Let me begin with the starting design, a 65-residue minibinder set against an NPCBM/NEW2 domain-containing protein from Streptomyces. The family name is short for "novel putative carbohydrate-binding module". Everything I say about structure and binding was computed, not measured at a bench, so whether any of these designs truly binds remained unknown.

The target sequence was: MEDNDPWNYETGKARINAEDHLRTLLGNKGEASATWQLDRKYASFVTRLGVTDESATGDSVVFTIKVDDQPPREITMGPGQAPESVTVDLTGAFRVIFRVENARIGQTLGIGAWIDPVLTK

The starting binder was: MSDYEPLDLKIESDPDTVSLYAVYAAVRAKGLSPHDDDDGNPYVVDEDGNEYALDPPTLRPRRRR

This is the structural model for those sequences.
């Protein structure tokens, strides 16, 4: 992918582990990544993570959260898992990157979702 | 060069939180064209070619002059 489109995320409802979640960012094209300039304004990034039920069995995804130059935090999830809650400390941070991608090359597209993602002061 | 104003995304705001879902939904509802700069920082472009950085709940002009 050579398209520098930070809006590869789609907004929408997602069914995850048999529950509907109304406010999600979806990586429904296989990969999505966005960078946010924080300018030290925020204390935390809070979200839940999940893989949509329409994803095929074995279509795991990796969620990556990278704050400034810190080592990235990676979380692997698959369809059928209950959503996982994540809180990331952003105190003093200038930027954050949040990315979702398929865990394995050549599989069908798993659809990862950031559930109710927020930046908190 | 002509100055232009920040865009208010007009999202429901809690003074202590910013919903990323609401920001993305508002940007898409306005039909803005997404881009990255040379440093990988995202920005959006309106129909007149004006560039805005992400500074929720607003979009801030990408000029420094």
């Amino acid at each position: 992918m050579e398209d520098n489109d930070p809006w590869n995320y789609e907004t929408g409802k997602a069914r995850i582990n048999a529950e509907d979640h109304l406010r999600t960012l979806l990586g429904n094209k296989g990969e999505a990544s966005a960078t946010w300039q924080l300018d030290r304004k925020y204390a935390s990034f809070v979200t839940r993570l999940g893989v949509t039920d329409e994803s095929a069995t074995g279509d795991s995804v990796v969620f990556t959260i990278k704050v400034d130059d810190q080592p990235p935090r990676e979380i692997t999830m698959g369809p059928g898992q209950a959503p996982e809650s994540v809180t990331v400390d952003l105190t003093g941070a200038f930027r954050v990157i949040f990315r979702v991608e398929n865990a394995r090359i050549g599989q069908t597209l798993g659809i990862g979702a950031w559930i109710d993602p927020v930046l908190t002061k | 060069m002509s100055d232009y104003e920040p865009l208010d995304l007009k999202i429901e705001s809690d003074p202590d939180t910013v919903s990323l879902y609401a920001v993305y939904a508002a940007v898409r509802a306005k039909g803005l064209s997404p881009h990255d700069d040379d440093d990988g920082n995202p920005y959006v472009v309106d129909e007149d070619g004006n560039e805005y950085a992400l500074d929720p709940p607003t979009l801030r002009p990408r000029r420094r002059r």

In the model, the binder lay along one edge of the target. Its Asp16, Val18 and Leu20 paired backbone to backbone with the target's Lys121, Leu119 and Pro117. Leu20 also reached a greasy patch made of the target's Trp36, Phe45, Phe98, Pro117 and Leu119. Further along the helix, Tyr24 and Arg28 met the target's Trp7 and Tyr9. Pro34, Asp36, Asn41, Pro42, Leu54 and Pro56 covered the ground from Pro6 across to Trp36. This was the first parent sequence.

The first candidate carried p.Pro42Ala, in the third strand. It was expected to make next to no difference, so the parent sequence stayed. Pro42 had rested against the target's Thr35, and Ala42 only grazed it. Presumably this small contact contributed little to the predicted binding.

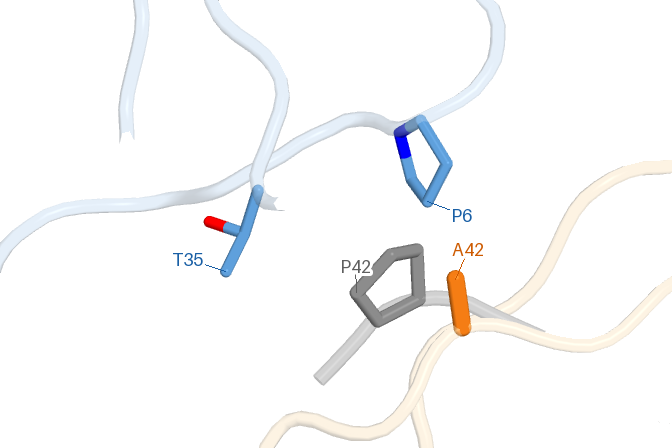
Close-up of p.Pro42Ala, with the old side chain in gray, the new one in orange and the target's Pro6 and Thr35 in blue. In every panel, a dashed line is a polar contact in that particular model; the description keeps to bonds found in a majority of the models.

Next came p.Leu20Gln, at the start of the helix. This too was expected to change little, and the parent sequence was kept. Gln20 still lay against the target's Trp36, Phe45, Phe98 and Pro117 and kept the backbone bond to Pro117, losing only Leu119. My inference is that glutamine's length made up for its polarity.

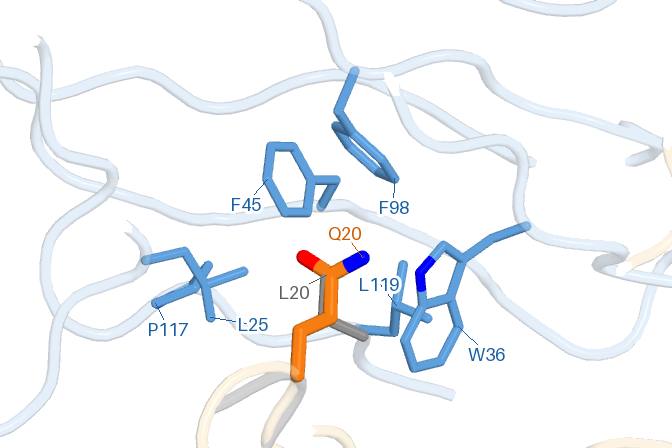
Close-up of p.Leu20Gln beside the target's Leu25, Trp36, Phe45, Phe98, Pro117 and Leu119.

The third candidate combined p.Leu20Glu, p.Tyr24Trp, p.Arg28Gln and p.Tyr43Arg. Together they were expected to hurt binding, and the parent sequence stood. The model could not place the new side chains reliably, so there were no new contacts to read. A negative charge facing the greasy patch at position 20 was one plausible problem, but four mutations arrived together and none could be singled out.

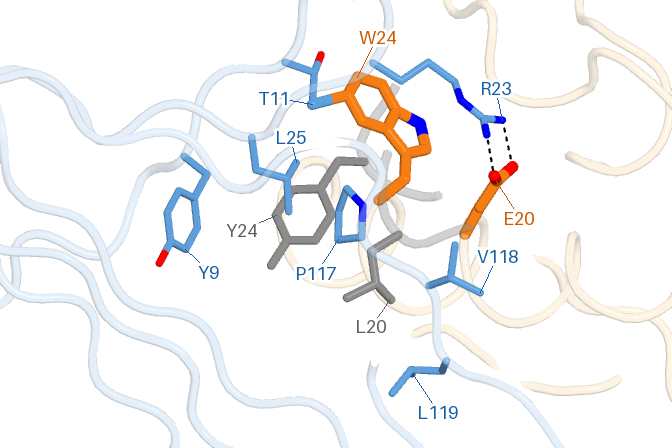
Close-up of p.Leu20Glu and p.Tyr24Trp near the target's Tyr9, Thr11, Arg23, Leu25, Pro117, Val118 and Leu119.

Another candidate held two helix mutations, p.Tyr24Met and p.Arg28Glu. The pair was expected to help, and it became the new parent sequence. Met24 kept the target's Trp7, Tyr9 and Leu25 but let go of Trp36. Arg28 had bonded to the backbone of Trp7 and Tyr9; Glu28 bonded instead to Thr11, through both its backbone and its side chain. Nearby, Pro34 and Asp36 gained backbone bonds to Trp7 and Asp5. The polar match between Glu28 and Thr11 may have contributed, though the two mutations were never separated.

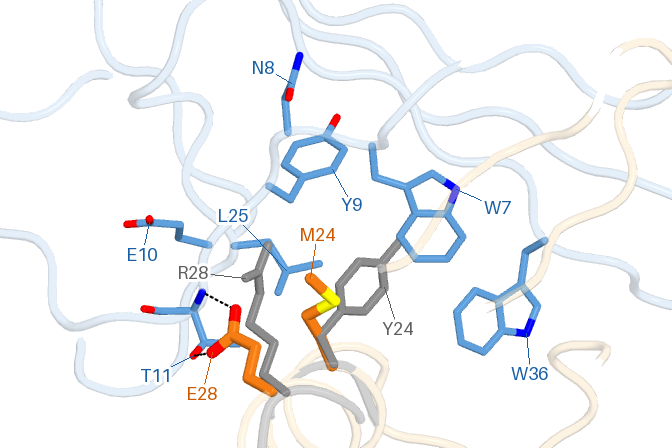
Close-up of p.Tyr24Met and p.Arg28Glu with the target's Trp7, Asn8, Tyr9, Glu10, Thr11, Leu25 and Trp36.

Then p.Asp37Leu, in the second strand. It was expected to hurt, and the parent sequence was unchanged. Both Asp37 and Leu37 made only slight contact with the target's Asn4. A greasy side chain probably had little to gain beside that polar residue, although the contacts alone did not account for the loss.

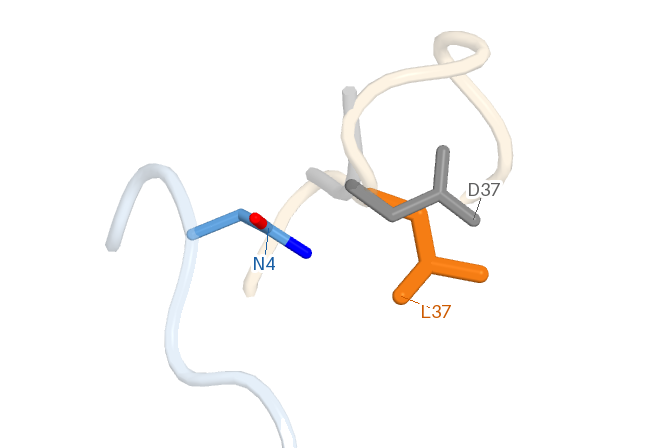
Close-up of p.Asp37Leu next to the target's Asn4.

In the loop before the first strand, the following candidate had p.Asp16Asn. The expected effect was negligible, and the parent sequence remained. Asp16 met the target's Lys121 through a backbone-to-backbone bond, and Asn16 did the same. Since that bond does not use the side chain, it makes sense that the swap mattered little.

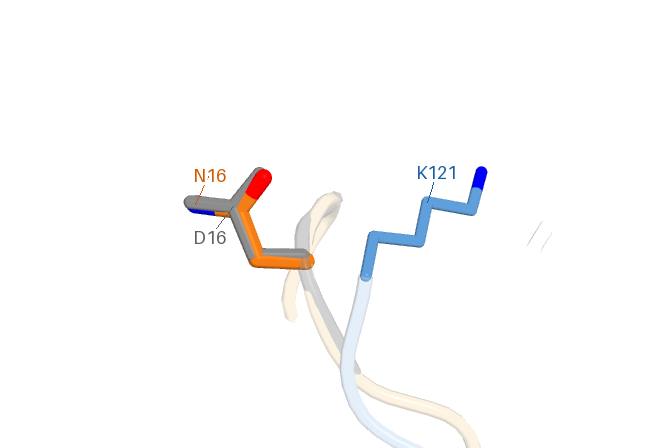
Close-up of p.Asp16Asn at the target's Lys121.

Four mutations came next: p.Met24Leu, p.Pro34Ala, p.Asp36Asn and p.Asp38Glu. As a set they were expected to leave binding about where it was, and the parent sequence held. Leu24 kept Met24's contacts and added the target's Thr11, while Ala34 kept both the backbone bond and the packing at Trp7. Asn36 still bonded to Trp7 and Thr35 and picked up the backbone of Ser33. Glu38, however, sat near the target's Asp3, where like charges may have cost something. Any gain and loss within the set could not be told apart.

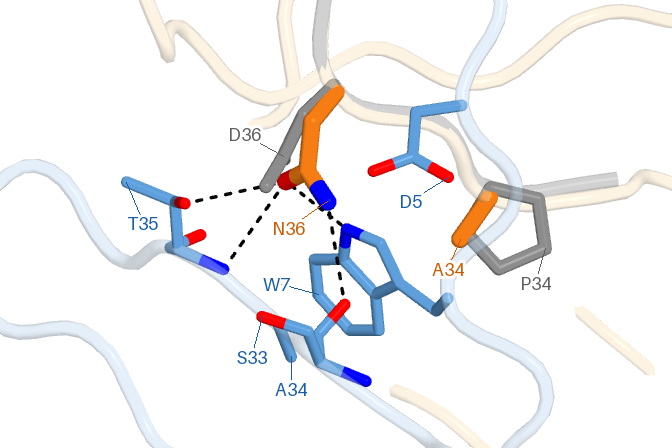
Close-up of p.Asp36Asn and p.Pro34Ala with the target's Asp5, Trp7, Ser33, Ala34 and Thr35.

The next candidate joined p.Ala25Leu in the helix to p.Pro56Met in a loop near the end of the chain. Little change was expected, and the parent sequence stayed put. Leu25 leaned more firmly on the target's Thr11 than Ala25 had, and Met56 covered Trp36 just as Pro56 did. The extra bulk at position 25 apparently bought nothing that showed in the prediction.

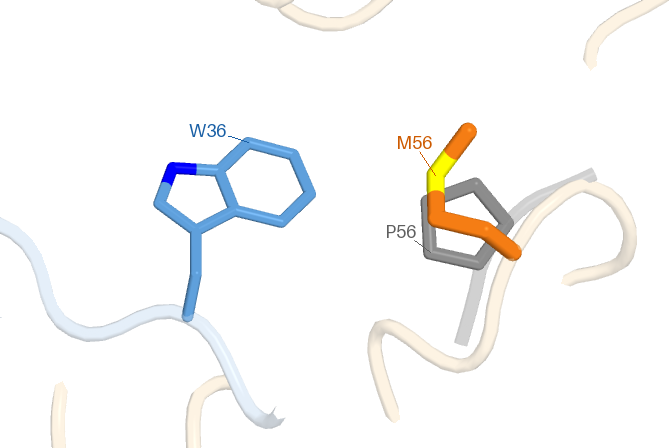
Close-up of p.Pro56Met over the target's Trp36.

After that came p.Asp16Glu, p.Tyr21Ile, p.Glu28Lys and p.Asp36Glu in one candidate. The combination was expected to hurt, so the parent sequence was retained. Ile21 touched everything Tyr21 had, namely the target's Thr11, Arg23 and Thr24, plus Leu25 and Pro117. Lys28 swapped the Thr11 bonds for a salt bridge to Asp5 and a bond to the backbone of Tyr9. Glu36 held only one bond, to Thr35, where Asp36 had made several. The longer acid may have fitted that spot poorly, but the blame could not be assigned.

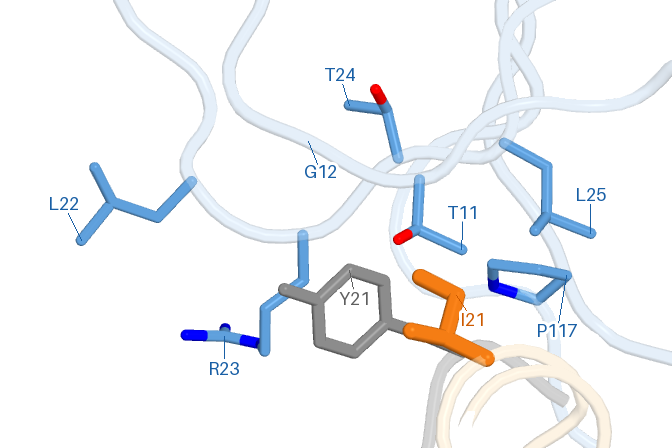
Close-up of p.Tyr21Ile with the target's Thr11, Gly12, Leu22, Arg23, Thr24, Leu25 and Pro117.

Position 20 returned with p.Leu20Phe, alone. It was expected to help, and it became the new parent sequence. Phe20 met the same five target residues as Leu20, Trp36, Phe45, Phe98, Pro117 and Leu119, and kept the backbone bond to Pro117. Val18 also closed in on Trp36 and Leu119, while Val23 drew back from Trp36. The likely reason is that a larger, aromatic ring suited a patch rich in aromatic residues.

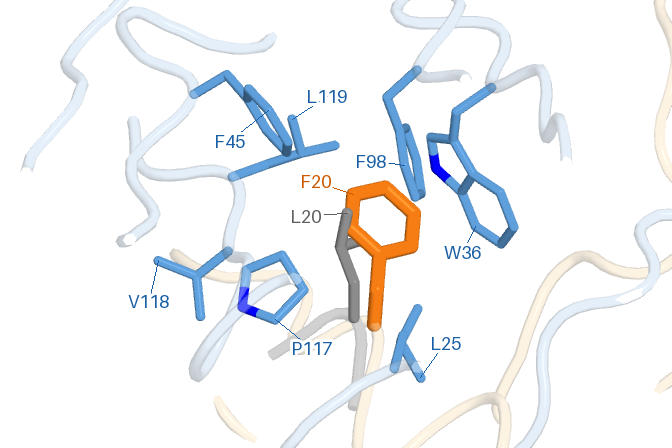
Close-up of p.Leu20Phe against the target's Leu25, Trp36, Phe45, Phe98, Pro117, Val118 and Leu119.

The next candidate had p.Pro42Trp. It was expected to hurt badly, and the parent sequence was kept. Pro42 by then lay on the target's Trp7 and Trp36, and Trp42 touched the same two. Around it, Val18 lost Trp36 and Glu28 lost its bond to the backbone of Thr11. I would infer that so large a side chain was hard to accommodate there, given that alanine had been tolerated earlier.

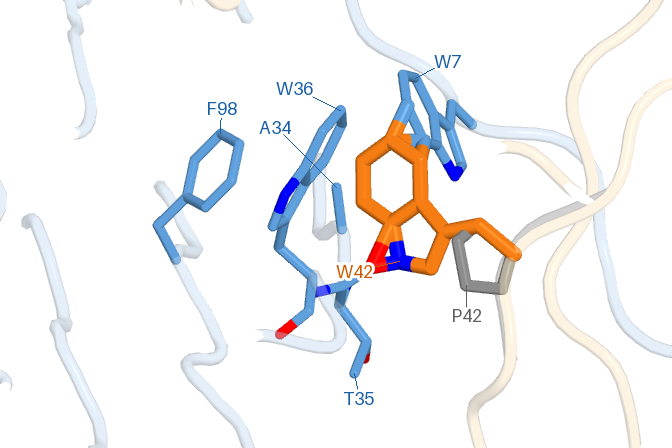
Close-up of p.Pro42Trp near the target's Trp7, Ala34, Thr35, Trp36 and Phe98.

Another foursome followed: p.Ser19Asp, p.Val23Ile, p.His35Tyr and p.Pro57Glu. Together they were expected to help, and they formed the new parent sequence. Asp19, in the first strand, made a salt bridge with the target's Arg23 and packed on Val118, where Ser19 had done little. Ile23 settled onto Trp36 more fully than Val23. Tyr35 kept His35's place on Asp5 and Pro6, and position 57 had no steady contact before or after. The opposite charges at Asp19 and Arg23 were a plausible source of the gain, not a proven one.

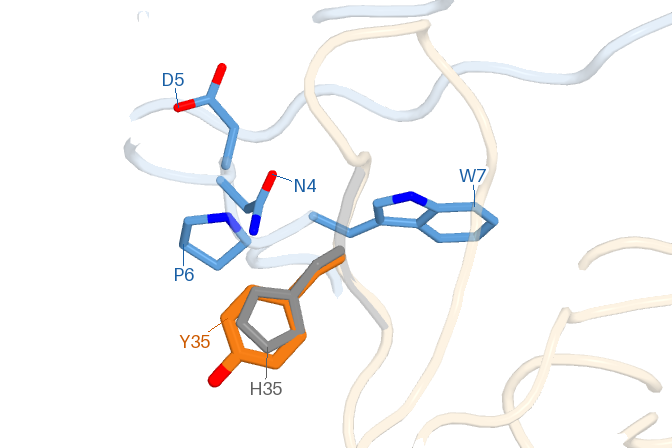
Close-up of p.His35Tyr with the target's Asn4, Asp5, Pro6 and Trp7.

Then p.Asp36Asn was tried by itself. It was expected to help, and it was carried forward as the parent sequence. Asn36 kept its backbone pairing with the target's Asp5, its bond to Trp7 and its bond to the backbone of Thr35, giving up only the one to Thr35's side chain. Removing a negative charge next to Asp5 probably eased some repulsion.

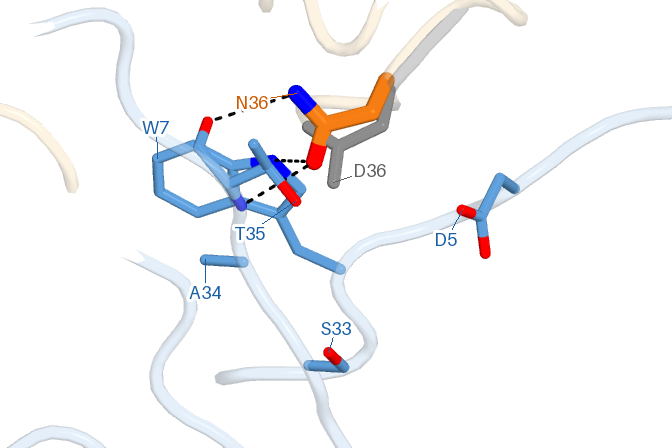
Close-up of p.Asp36Asn among the target's Asp5, Trp7, Ser33, Ala34 and Thr35.

The following candidate paired p.Phe20Leu with p.Asp38Lys. It was expected to hurt, and the parent sequence stayed. Leu20 kept the target's Trp36, Pro117 and Leu119 but lost Phe45 and Phe98, and Val18 slipped off Trp36 and Leu119. Position 38 had no steady contact either way. The smaller side chain probably filled the patch less well, though Lys38 could not be ruled out as a contributor.

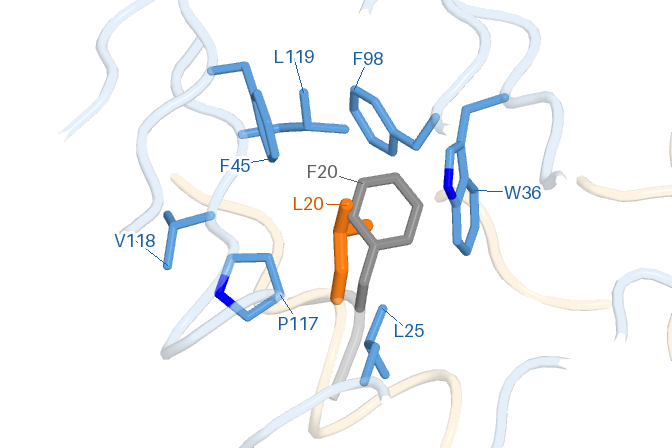
Close-up of p.Phe20Leu with the target's Leu25, Trp36, Phe45, Phe98, Pro117, Val118 and Leu119.

Next, p.Phe20Leu appeared again, this time with p.Pro56Leu. The pair was expected to hurt severely, and the parent sequence was untouched. Here Leu20 held all five of Phe20's contacts, and Leu56 added the target's Tyr42 and Leu119 to Trp36. Yet Val18 and Ile23 both came away from Trp36, and Asp19 from Val118. Those losses may have outweighed the new contacts, but this pair could not show which mutation caused them.

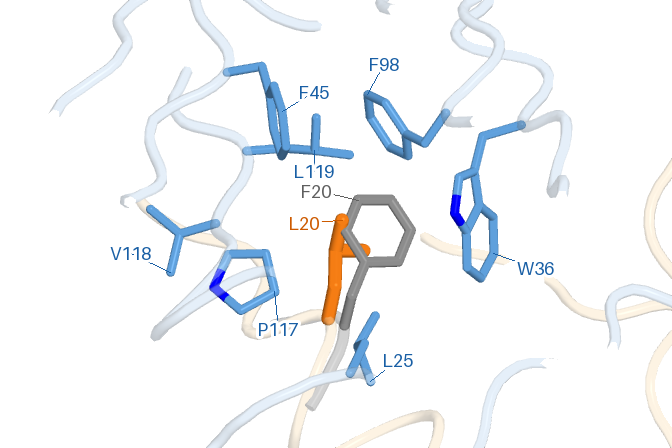
Close-up of p.Phe20Leu, from the candidate shared with p.Pro56Leu, at the target's Leu25, Trp36, Phe45, Phe98, Pro117, Val118 and Leu119.

The last candidate had p.Pro56Leu alone. It was expected to hurt severely as well, and the parent sequence stood. Leu56 packed on the target's Trp36 and Tyr42, more than Pro56 had managed, but the same contacts from Val18, Asp19 and Ile23 disappeared. This mutation was therefore enough for a large predicted loss on its own. A leucine at this loop position perhaps disturbed its neighbors.

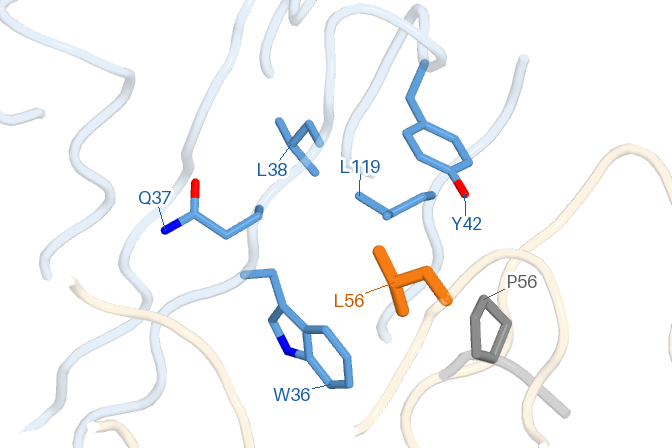
Close-up of p.Pro56Leu with the target's Trp36, Gln37, Leu38, Tyr42 and Leu119.

The best design overall was thus the parent sequence that p.Asp36Asn had produced, and it was predicted to bind far better than the starting one: MSDYEPLDLKIESDPDTVDFYAIMAAVEAKGLSPYNDDDGNPYVVDEDGNEYALDPETLRPRRRR

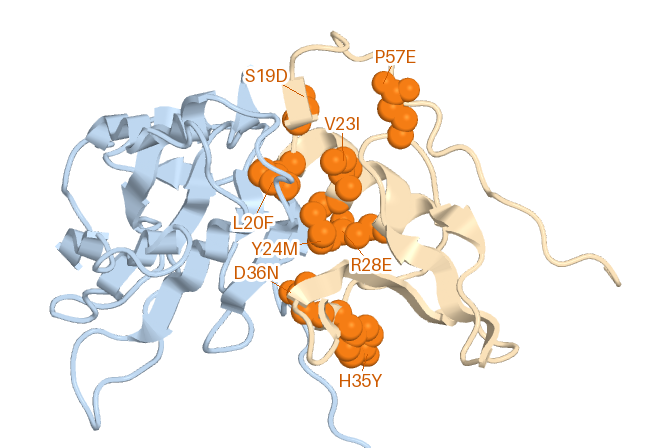
The whole final complex, with the target in pale blue, the binder in pale orange and the side chains that differ from the start as orange spheres.

So what did this target want from a binder, as far as the predictions went? They favored a large aromatic side chain at position 20, against the target's Trp36, Phe45, Phe98, Pro117 and Leu119. Leucine and glutamine had ranked alike there, and glutamate appeared only in a losing group. They favored backbone pairing from positions 16, 18 and 20 along the target's edge. At position 36 they favored neutral asparagine, close to Asp5, Trp7 and Thr35.

Other lessons carried more doubt. Met24 with Glu28, and Asp19 with Ile23, Tyr35 and Glu57, won only as groups, so a polar or acidic partner for Thr11 and an acid facing Arg23 were reasonable but unisolated preferences. Position 42 was best kept small, since alanine was tolerated and tryptophan was not. Proline was the safest choice at position 56: methionine passed in an earlier background, but leucine was costly. Leucine at position 37 was also best avoided. And a longer list of contacts did not guarantee a better prediction, as Leu56 showed.